A nanobody against the sulfur carrier protein ThiS

The starting design was a 125-residue nanobody, lying with its long CDR3 loop and part of its framework across the strands and loops of bacterial ThiS. Every structure and binding verdict here came from computation, not measurement.

Target sequence: MTTRLDSPLPQSPALDGEREIRLNGAPHRIPPSVGTLLQLVESVGCDPRAVAVEVNGAIVRRANLALTAVGAGDSVEIVRFVQGG

Starting nanobody: EVQLVESGGGLVQPGGSLRLSCAASGFTFSNYYDAWFRQAPGKEREGVSGINNRDGSTYYADSVKGRFTISSDNAKNTVYLQMNSLRPEDTAVYYCARFELEDVDGELLPDSIYWGKGTLVTVSS

Here is the predicted structure of the unmutated complex.
Amino acid sequence: MTTRLDSPLPQSPALDGEREIRLNGAPHRIPPSVGTLLQLVESVGCDPRAVAVEVNGAIVRRANLALTAVGAGDSVEIVRFVQGG
Amino acid sequence: EVQLVESGGGLVQPGGSLRLSCAASGFTFSNYYDAWFRQAPGKEREGVSGINNRDGSTYYADSVKGRFTISSDNAKNTVYLQMNSLRPEDTAVYYCARFELEDVDGELLPDSIYWGKGTLVTVSS
């Protein structure tokens, strides 16, 4: 983990503003560009049309994914809808 | 209110069989998909099997194909998982789940999921 220093040094935008959540039971870091559950679902390679999502034990329906913020310390479950023969 | 209640878990020797049941009540959606998930200690929860309520089509994870059979009794609003030829690696808490499906432009998509409390299956000598 790198802290900011007093001396002038290049900003590291990939590390600044990152937050940590629990995703499917494991620690997961999210960049500042991921602010909503929809963005989170897409950032982990899931199809938002093919998942069910819970945050802190509560269902978040698909229409609300883009309207729901994800923040540090959230516990997020992304459950893939599995179908086939 | 909606409810899923699992039963049928227990201790069984390798090679044995168990039948899990999941009784659903209080649901009003006409399109849904029932599934079994399992979670072993220290592992991620994984999908095991599922069944579509409308056409009866089924899904099985590769690790259980040929050993597990999912079925439903719509009159009792109950879904079953027949587990045969059980192995120690099948030891887990088994959860019944129901995905409620929404029609979006002619396509049925998951919109929410409901879980039972789980039933423990232990496969040990």

With each chain numbered sequentially, the binder's Phe37, Phe99, Leu101, Pro110, Ile113 and Trp115 covered a hydrophobic patch formed by the target's Ala52, Val79 and Phe81. Acidic CDR3 residues paired with the target's Arg49, Arg61 and Arg62, while the binder's Tyr33 and Tyr59 met the target's tail around Val82. Each variant was built from the best design so far, the reference, and compared with it.

1. We first examined Y33Q+S112F, which enhanced predicted binding. The binder's Gln33 gave up tyrosine's contact with the target's Gln83 but still met Phe81 and hydrogen-bonded to the Val82 backbone. Phe112 traded serine's hydrogen bond to the target's Arg61 for packing against it, and stayed on Ile59. The binder's Ala35 and Phe37 also reached Val82. Neither substitution could be credited alone, and both entered the reference.

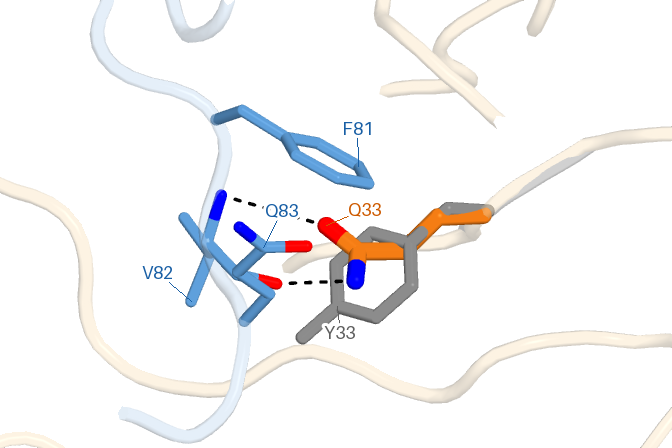
Y33Q beside the target's Phe81, Val82 and Gln83, with the old side chain gray, the new one orange and target residues blue. Only one of the repeated predictions is pictured each time, with dashes for its possible hydrogen bonds; the text goes by what most predictions agree on, which may be fewer bonds.

2. For E107Q, the verdict was an equivalent binder in the model. The salt bridge from the binder's Glu107 to the target's Arg49 became a hydrogen bond, suggesting that this charge was dispensable. The reference stayed.

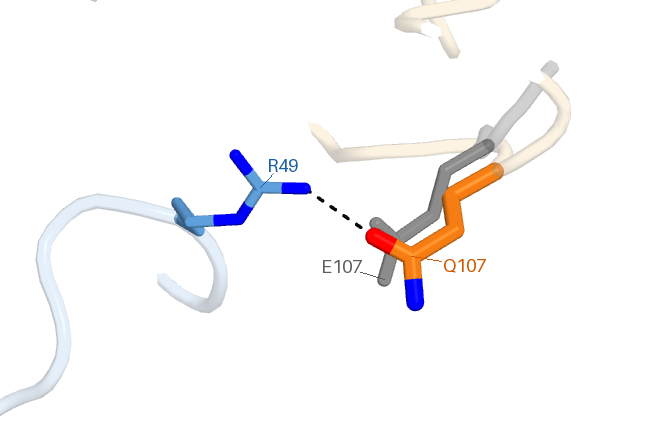
E107Q beside the target's Arg49.

3. L108K+D111V amounted to a large predicted setback. The binder's Asp111 had lain against the target's Arg61, formed a salt bridge with it and hydrogen-bonded to the Arg62 backbone. Valine could make neither polar bond and only grazed Ile59 and Arg61. Lys108 brushed the target's Phe81 and Gly84, where leucine had made no steady contact. Losing the aspartate seemed the likelier cause, though it was not isolated.

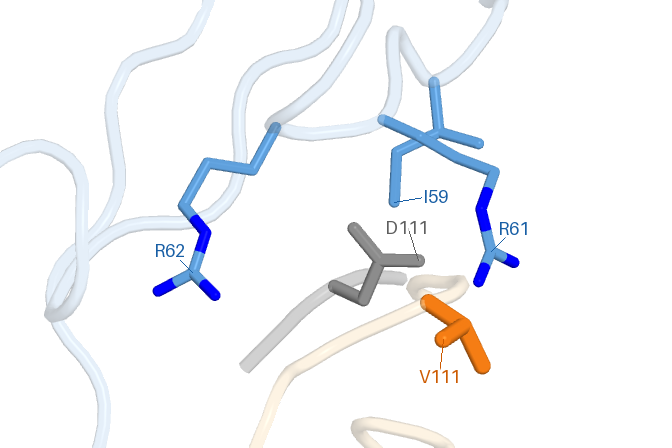
D111V with the target's Ile59, Arg61 and Arg62.

4. Once G50F+F99Q was introduced, the nanobody became a far weaker predicted binder. The model could not place it reliably, so there were no new contacts to read. In the reference, the binder's Gly50 had just reached the target's Val82, and Phe99 had covered Ala52 and Phe81. Crowding at the first site or polarity at the second could have been responsible.

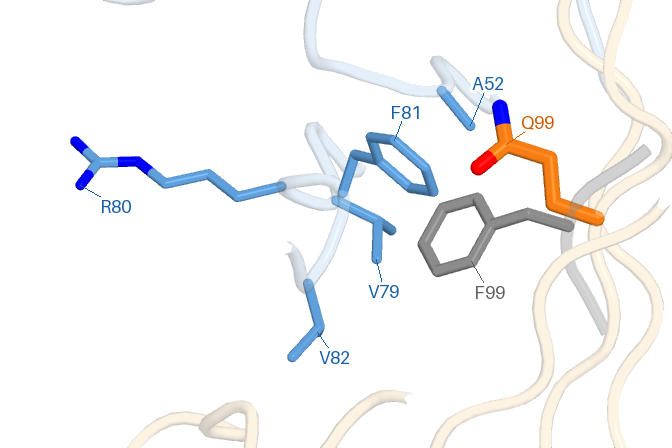
F99Q, laid onto the earlier design's pose, with the target's Ala52 and Val79 through Val82.

5. Next came V104L, which left predicted binding essentially unaffected. The binder's Val104 had skimmed the target's Arg62, and leucine skimmed Arg49 instead. Such a peripheral position apparently gained little from a slightly larger side chain, and the reference stood.

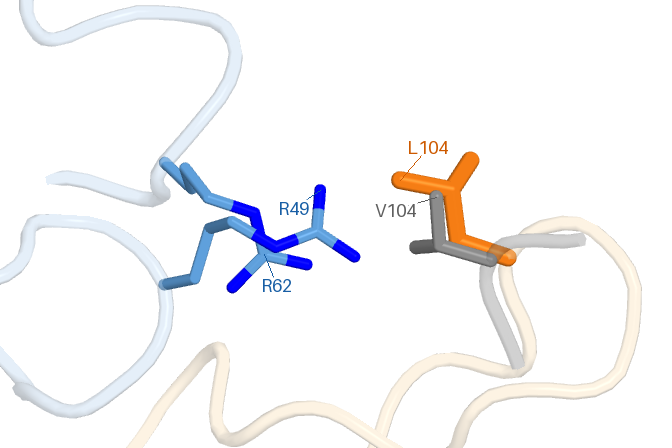
V104L near the target's Arg49 and Arg62.

6. The Q33V+Y59T variant was judged an impaired binder in the model. The binder's Val33 still met the target's Phe81 but had no polar group for the Val82 backbone. Thr59, much shorter than tyrosine, lost Val82 and only brushed Gln83. Both substitutions loosened the hold on the target's tail, and either might explain the decline.

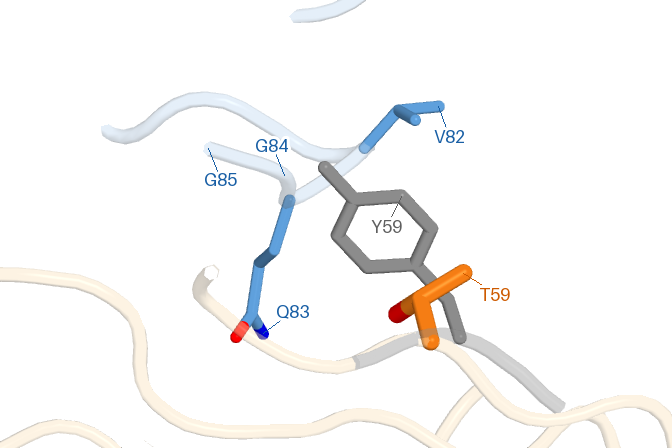
Y59T beside the target's Val82, Gln83, Gly84 and Gly85.

7. Q33I+V104Y came out as a predicted setback. The binder's Ile33 rested against the target's Phe81 and Gln83, and Tyr104 against Arg62. However, the hydrogen bond to the Val82 backbone disappeared, as did the contacts from the binder's Ala35 and Phe37 to that valine. The added packing apparently did not compensate.

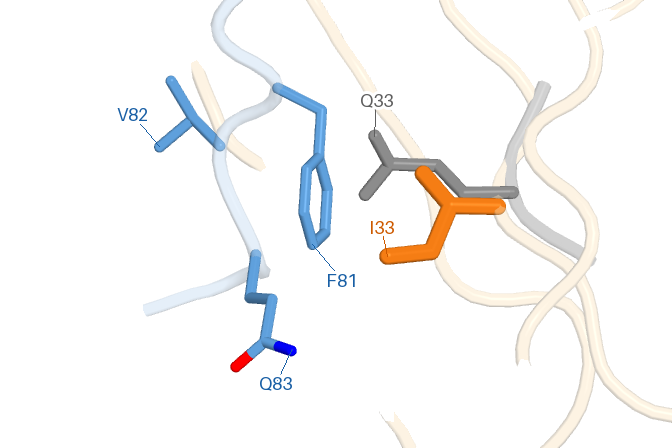
Q33I with the target's Phe81, Val82 and Gln83.

8. With L109E in place, the nanobody was predicted to bind more weakly. The binder's Leu109 had lain against the target's Arg49 and Arg62. Glutamate kept the Arg49 contact and formed a salt bridge with Arg62, while the binder's Glu107 lost its bridge to Arg49. Arginine has a hydrocarbon stem as well as a charged tip, and this position seemed better suited to covering the stems.

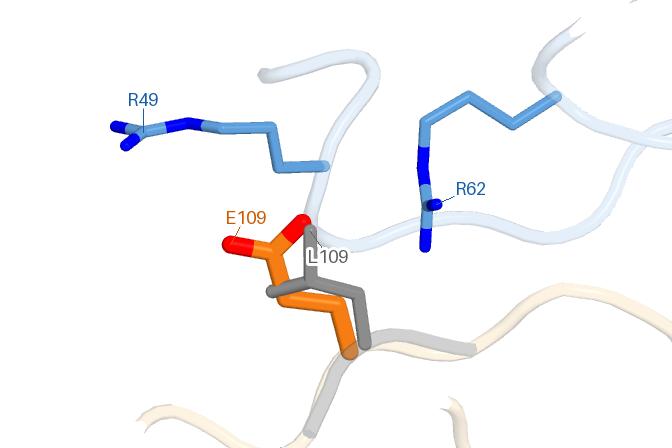
L109E with the target's Arg49 and Arg62.

9. We then examined D111V+F112Y, which greatly diminished predicted binding. No trustworthy placement emerged. The binder's position 112, previously against the target's Ile59 and Arg61, had gained only a hydroxyl, whereas position 111 had again lost the carboxylate that held Arg61 and the Arg62 backbone. Suspicion fell mainly on the valine.

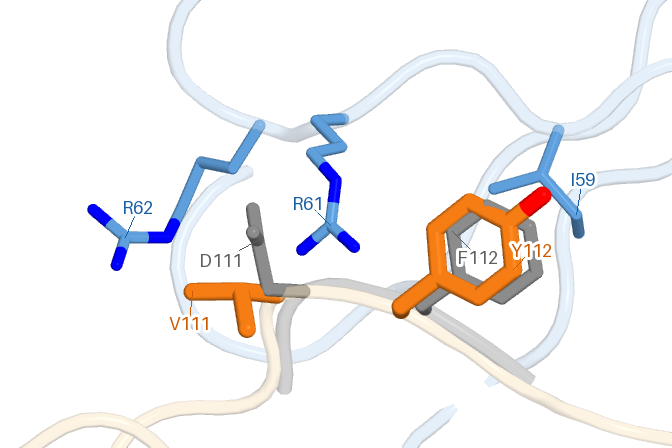
F112Y and D111V with the target's Ile59, Arg61 and Arg62.

10. For G50L+L108K, the computed verdict was a severely impaired binder. The binder's Leu50 reached the target's Phe81, but Gln33 lost both that ring and its hydrogen bond to Val82. Position 108 had no steady contact before or after. A bulky side chain in place of Gly50 had plausibly crowded out the existing contacts with the tail.

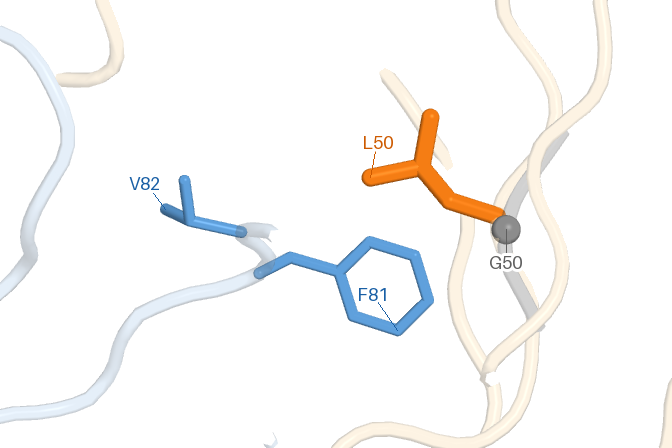
G50L beside the target's Phe81 and Val82.

11. L101I+D111F registered as a major predicted setback. The binder's Ile101 retained only a trace of leucine's contact with the target's Phe81. Phe111 lost the aspartate's polar bonds and merely grazed the target's Ile59 and Arg61. The nanobody shifted, bringing its framework Gln39 and Glu44 to the target's Gly25 and Asn24, new contacts that apparently could not offset the losses.

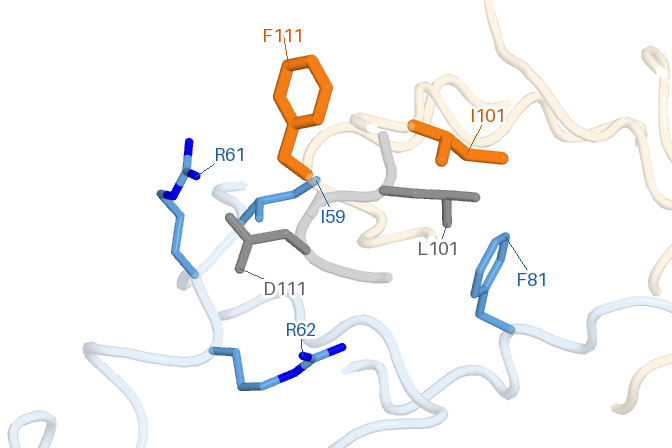
D111F and L101I with the target's Ile59, Arg61, Arg62 and Phe81.

12. Once E102Q+F112Q was introduced, the model predicted a weaker binder. The binder's residue 102 exchanged a salt bridge with the target's Arg62 for a hydrogen bond to Arg61. Gln112 only brushed the target's Glu54, Gly57 and Ile59, where phenylalanine had sat against Ile59 and Arg61. The pose moved again, gaining contacts at Asn24 and losing some at Val82, which made blame hard to assign.

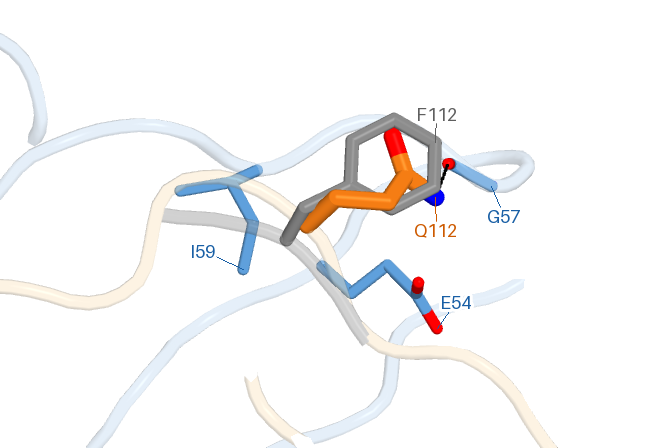
F112Q, with the old binder laid onto the new pose, near the target's Glu54, Gly57 and Ile59.

13. The next pair, V104D+L109Q, diminished predicted binding. The binder's Asp104 found no steady partner where valine had skimmed the target's Arg62. Gln109 kept leucine's contact with Arg62 but lost Arg49, and the pose shifted. Together with L109E, this suggested that polar side chains fitted position 109 poorly.

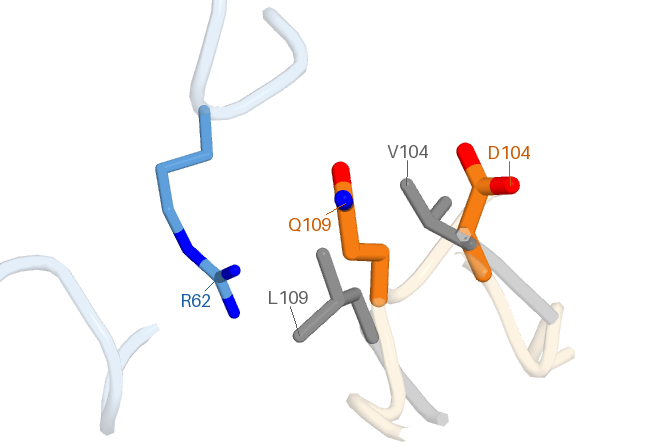
L109Q and V104D, with the old binder laid onto the new pose, near the target's Arg62.

14. The Q33F+D111V variant was judged a greatly impaired binder in the model, which offered no dependable pose. Neither new side chain could donate or accept a hydrogen bond, so the binder's position 33 could no longer hold the target's Val82 backbone, nor position 111 the Arg62 backbone. Every variant carrying D111V had fared badly, so the phenylalanine's share was unknown.

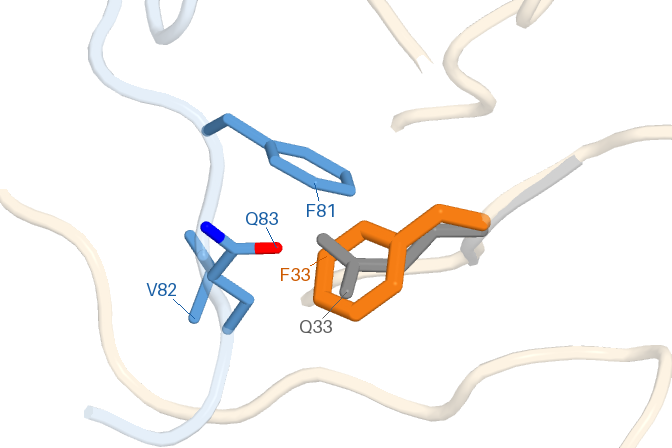
Q33F, laid onto the earlier design's pose, with the target's Phe81, Val82 and Gln83.

15. E107R+F112Y amounted to a neutral change in the prediction. The binder's Arg107 lost the salt bridge and hardly met the target's Arg49, while Tyr112 kept phenylalanine's contacts with Ile59 and Arg61. Position 107 seemed to tolerate even charge reversal, and the tolerated tyrosine strengthened the case against D111V in variant 9. The reference was unchanged.

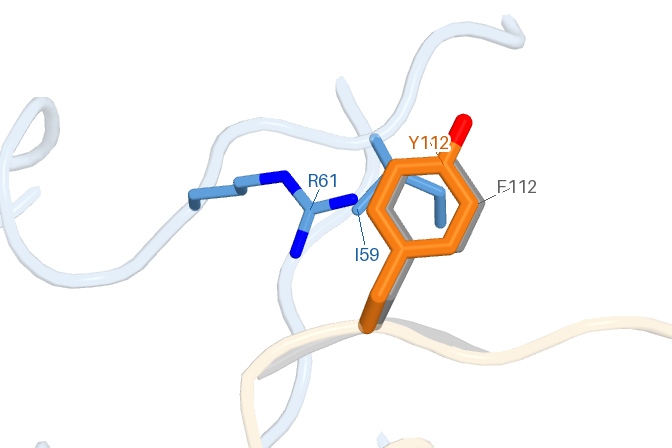
F112Y beside the target's Ile59 and Arg61.

16. With L109I+F112A, the nanobody became a tighter predicted binder. The binder's Ile109 preserved the hydrophobic contact with the target's Arg49 and Arg62. Ala112 kept Ile59 but released Arg61, and the binder's Tyr114 now met Ile59 and hydrogen-bonded to Arg61, perhaps using the vacated space. The binder's Phe99 also reached the target's Arg80, although hydrogen bonds from Pro110 and Trp115 were lost. Both substitutions entered the reference, their separate contributions unresolved.

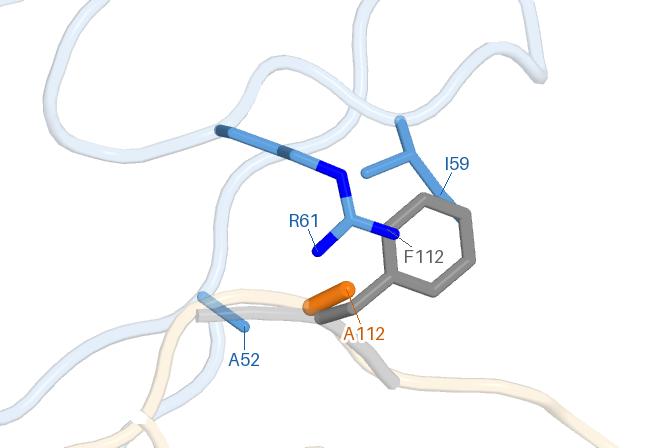
F112A with the target's Ala52, Ile59 and Arg61.

17. We next examined Y59H+I109Q, which sharply diminished predicted binding. The binder's His59 kept the target's Val82 but lost Gln83 and Gly84, and Gln109 again kept Arg62 but lost Arg49. The pose shifted, breaking the binder's Glu100 bridge to Arg61 and moving its Glu102 from Arg62 to Arg61. Weakening two separate parts of the interface may have compounded the cost.

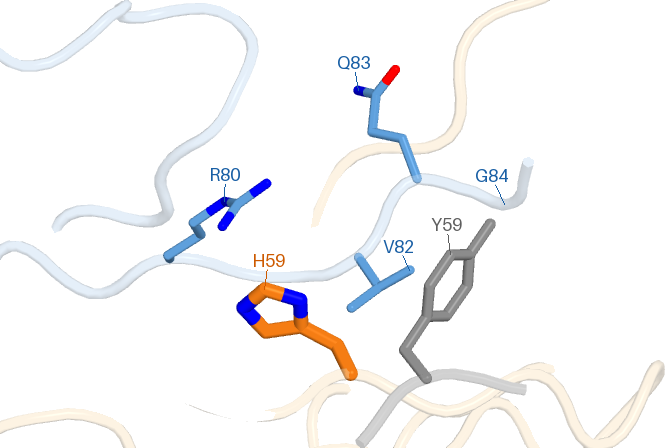
Y59H with the target's Arg80, Val82, Gln83 and Gly84.

18. For Y59L, the predicted verdict was an equivalent binder. The binder's Leu59 covered the target's Val82, Gln83 and Gly84 just as tyrosine had. Neither ring nor hydroxyl appeared essential, provided there was enough nonpolar surface along the tail. The reference kept its tyrosine.

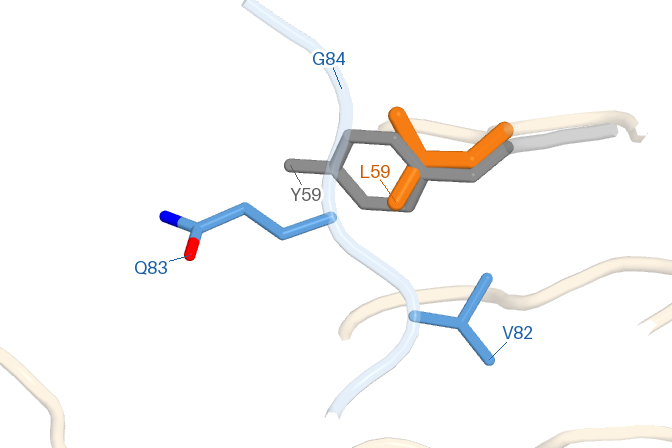
Y59L beside the target's Val82, Gln83 and Gly84.

19. R54Y came out as a predicted improvement and entered the reference. Neither arginine nor tyrosine at this CDR2 position of the binder made steady contact with the target, so the contacts did not explain the gain. Removing a positive charge might have helped against an arginine-rich surface, but that remained conjecture.

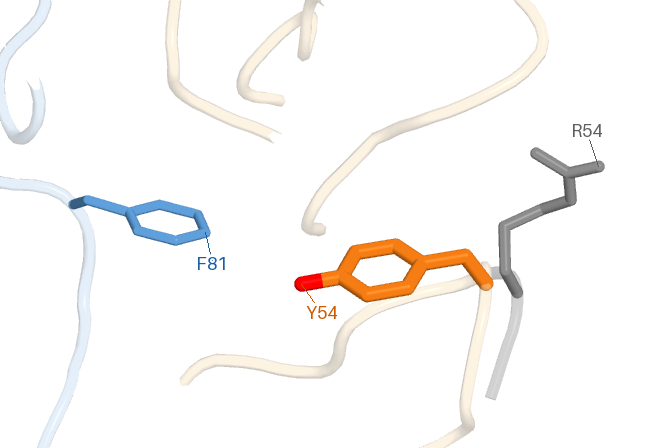
R54Y shown with the target's Phe81.

The best design overall was this last reference, carrying Y33Q+R54Y+L109I+S112A relative to the start. It was predicted to bind far better than the starting nanobody, and its interface was modelled with confidence.

Final sequence: EVQLVESGGGLVQPGGSLRLSCAASGFTFSNYQDAWFRQAPGKEREGVSGINNYDGSTYYADSVKGRFTISSDNAKNTVYLQMNSLRPEDTAVYYCARFELEDVDGELIPDAIYWGKGTLVTVSS

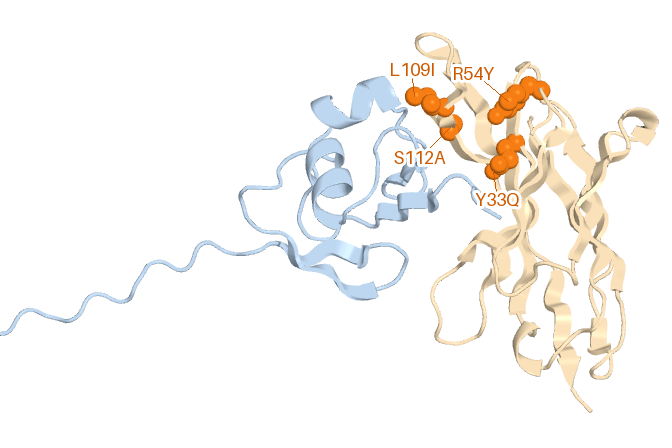
The final complex, with the target pale blue, the binder pale orange and side chains that differ from the start as orange spheres.

What, then, did ThiS want from a binder? The predictions favored hydrophobic cover over the target's Ala52, Val79 and Phe81, supplied by the binder's Phe37, Phe99, Leu101, Pro110, Ile113 and Trp115. Along the target's tail, they favored a side chain at binder position 33 that could hydrogen-bond to the Val82 backbone, as glutamine did, with tyrosine or leucine at 59 and glycine left at 50.

Around the target's arginines, the predictions favored aspartate at binder position 111, holding Arg61 and the Arg62 backbone, and leucine or isoleucine at 109, against Arg49 and Arg62. Alanine at 112 accompanied Tyr114's reach to Arg61, and tyrosine was preferred to arginine at 54. The charge at 107 mattered little.

The choices to avoid, on these predictions, were hydrophobic replacements for the binder's Asp111 or Gln33, bulk at 50, threonine or histidine at 59, and polar side chains at 99 or 109. Of these, only the warning at 109 was backed by a single substitution, and the rest were inferred from pairs.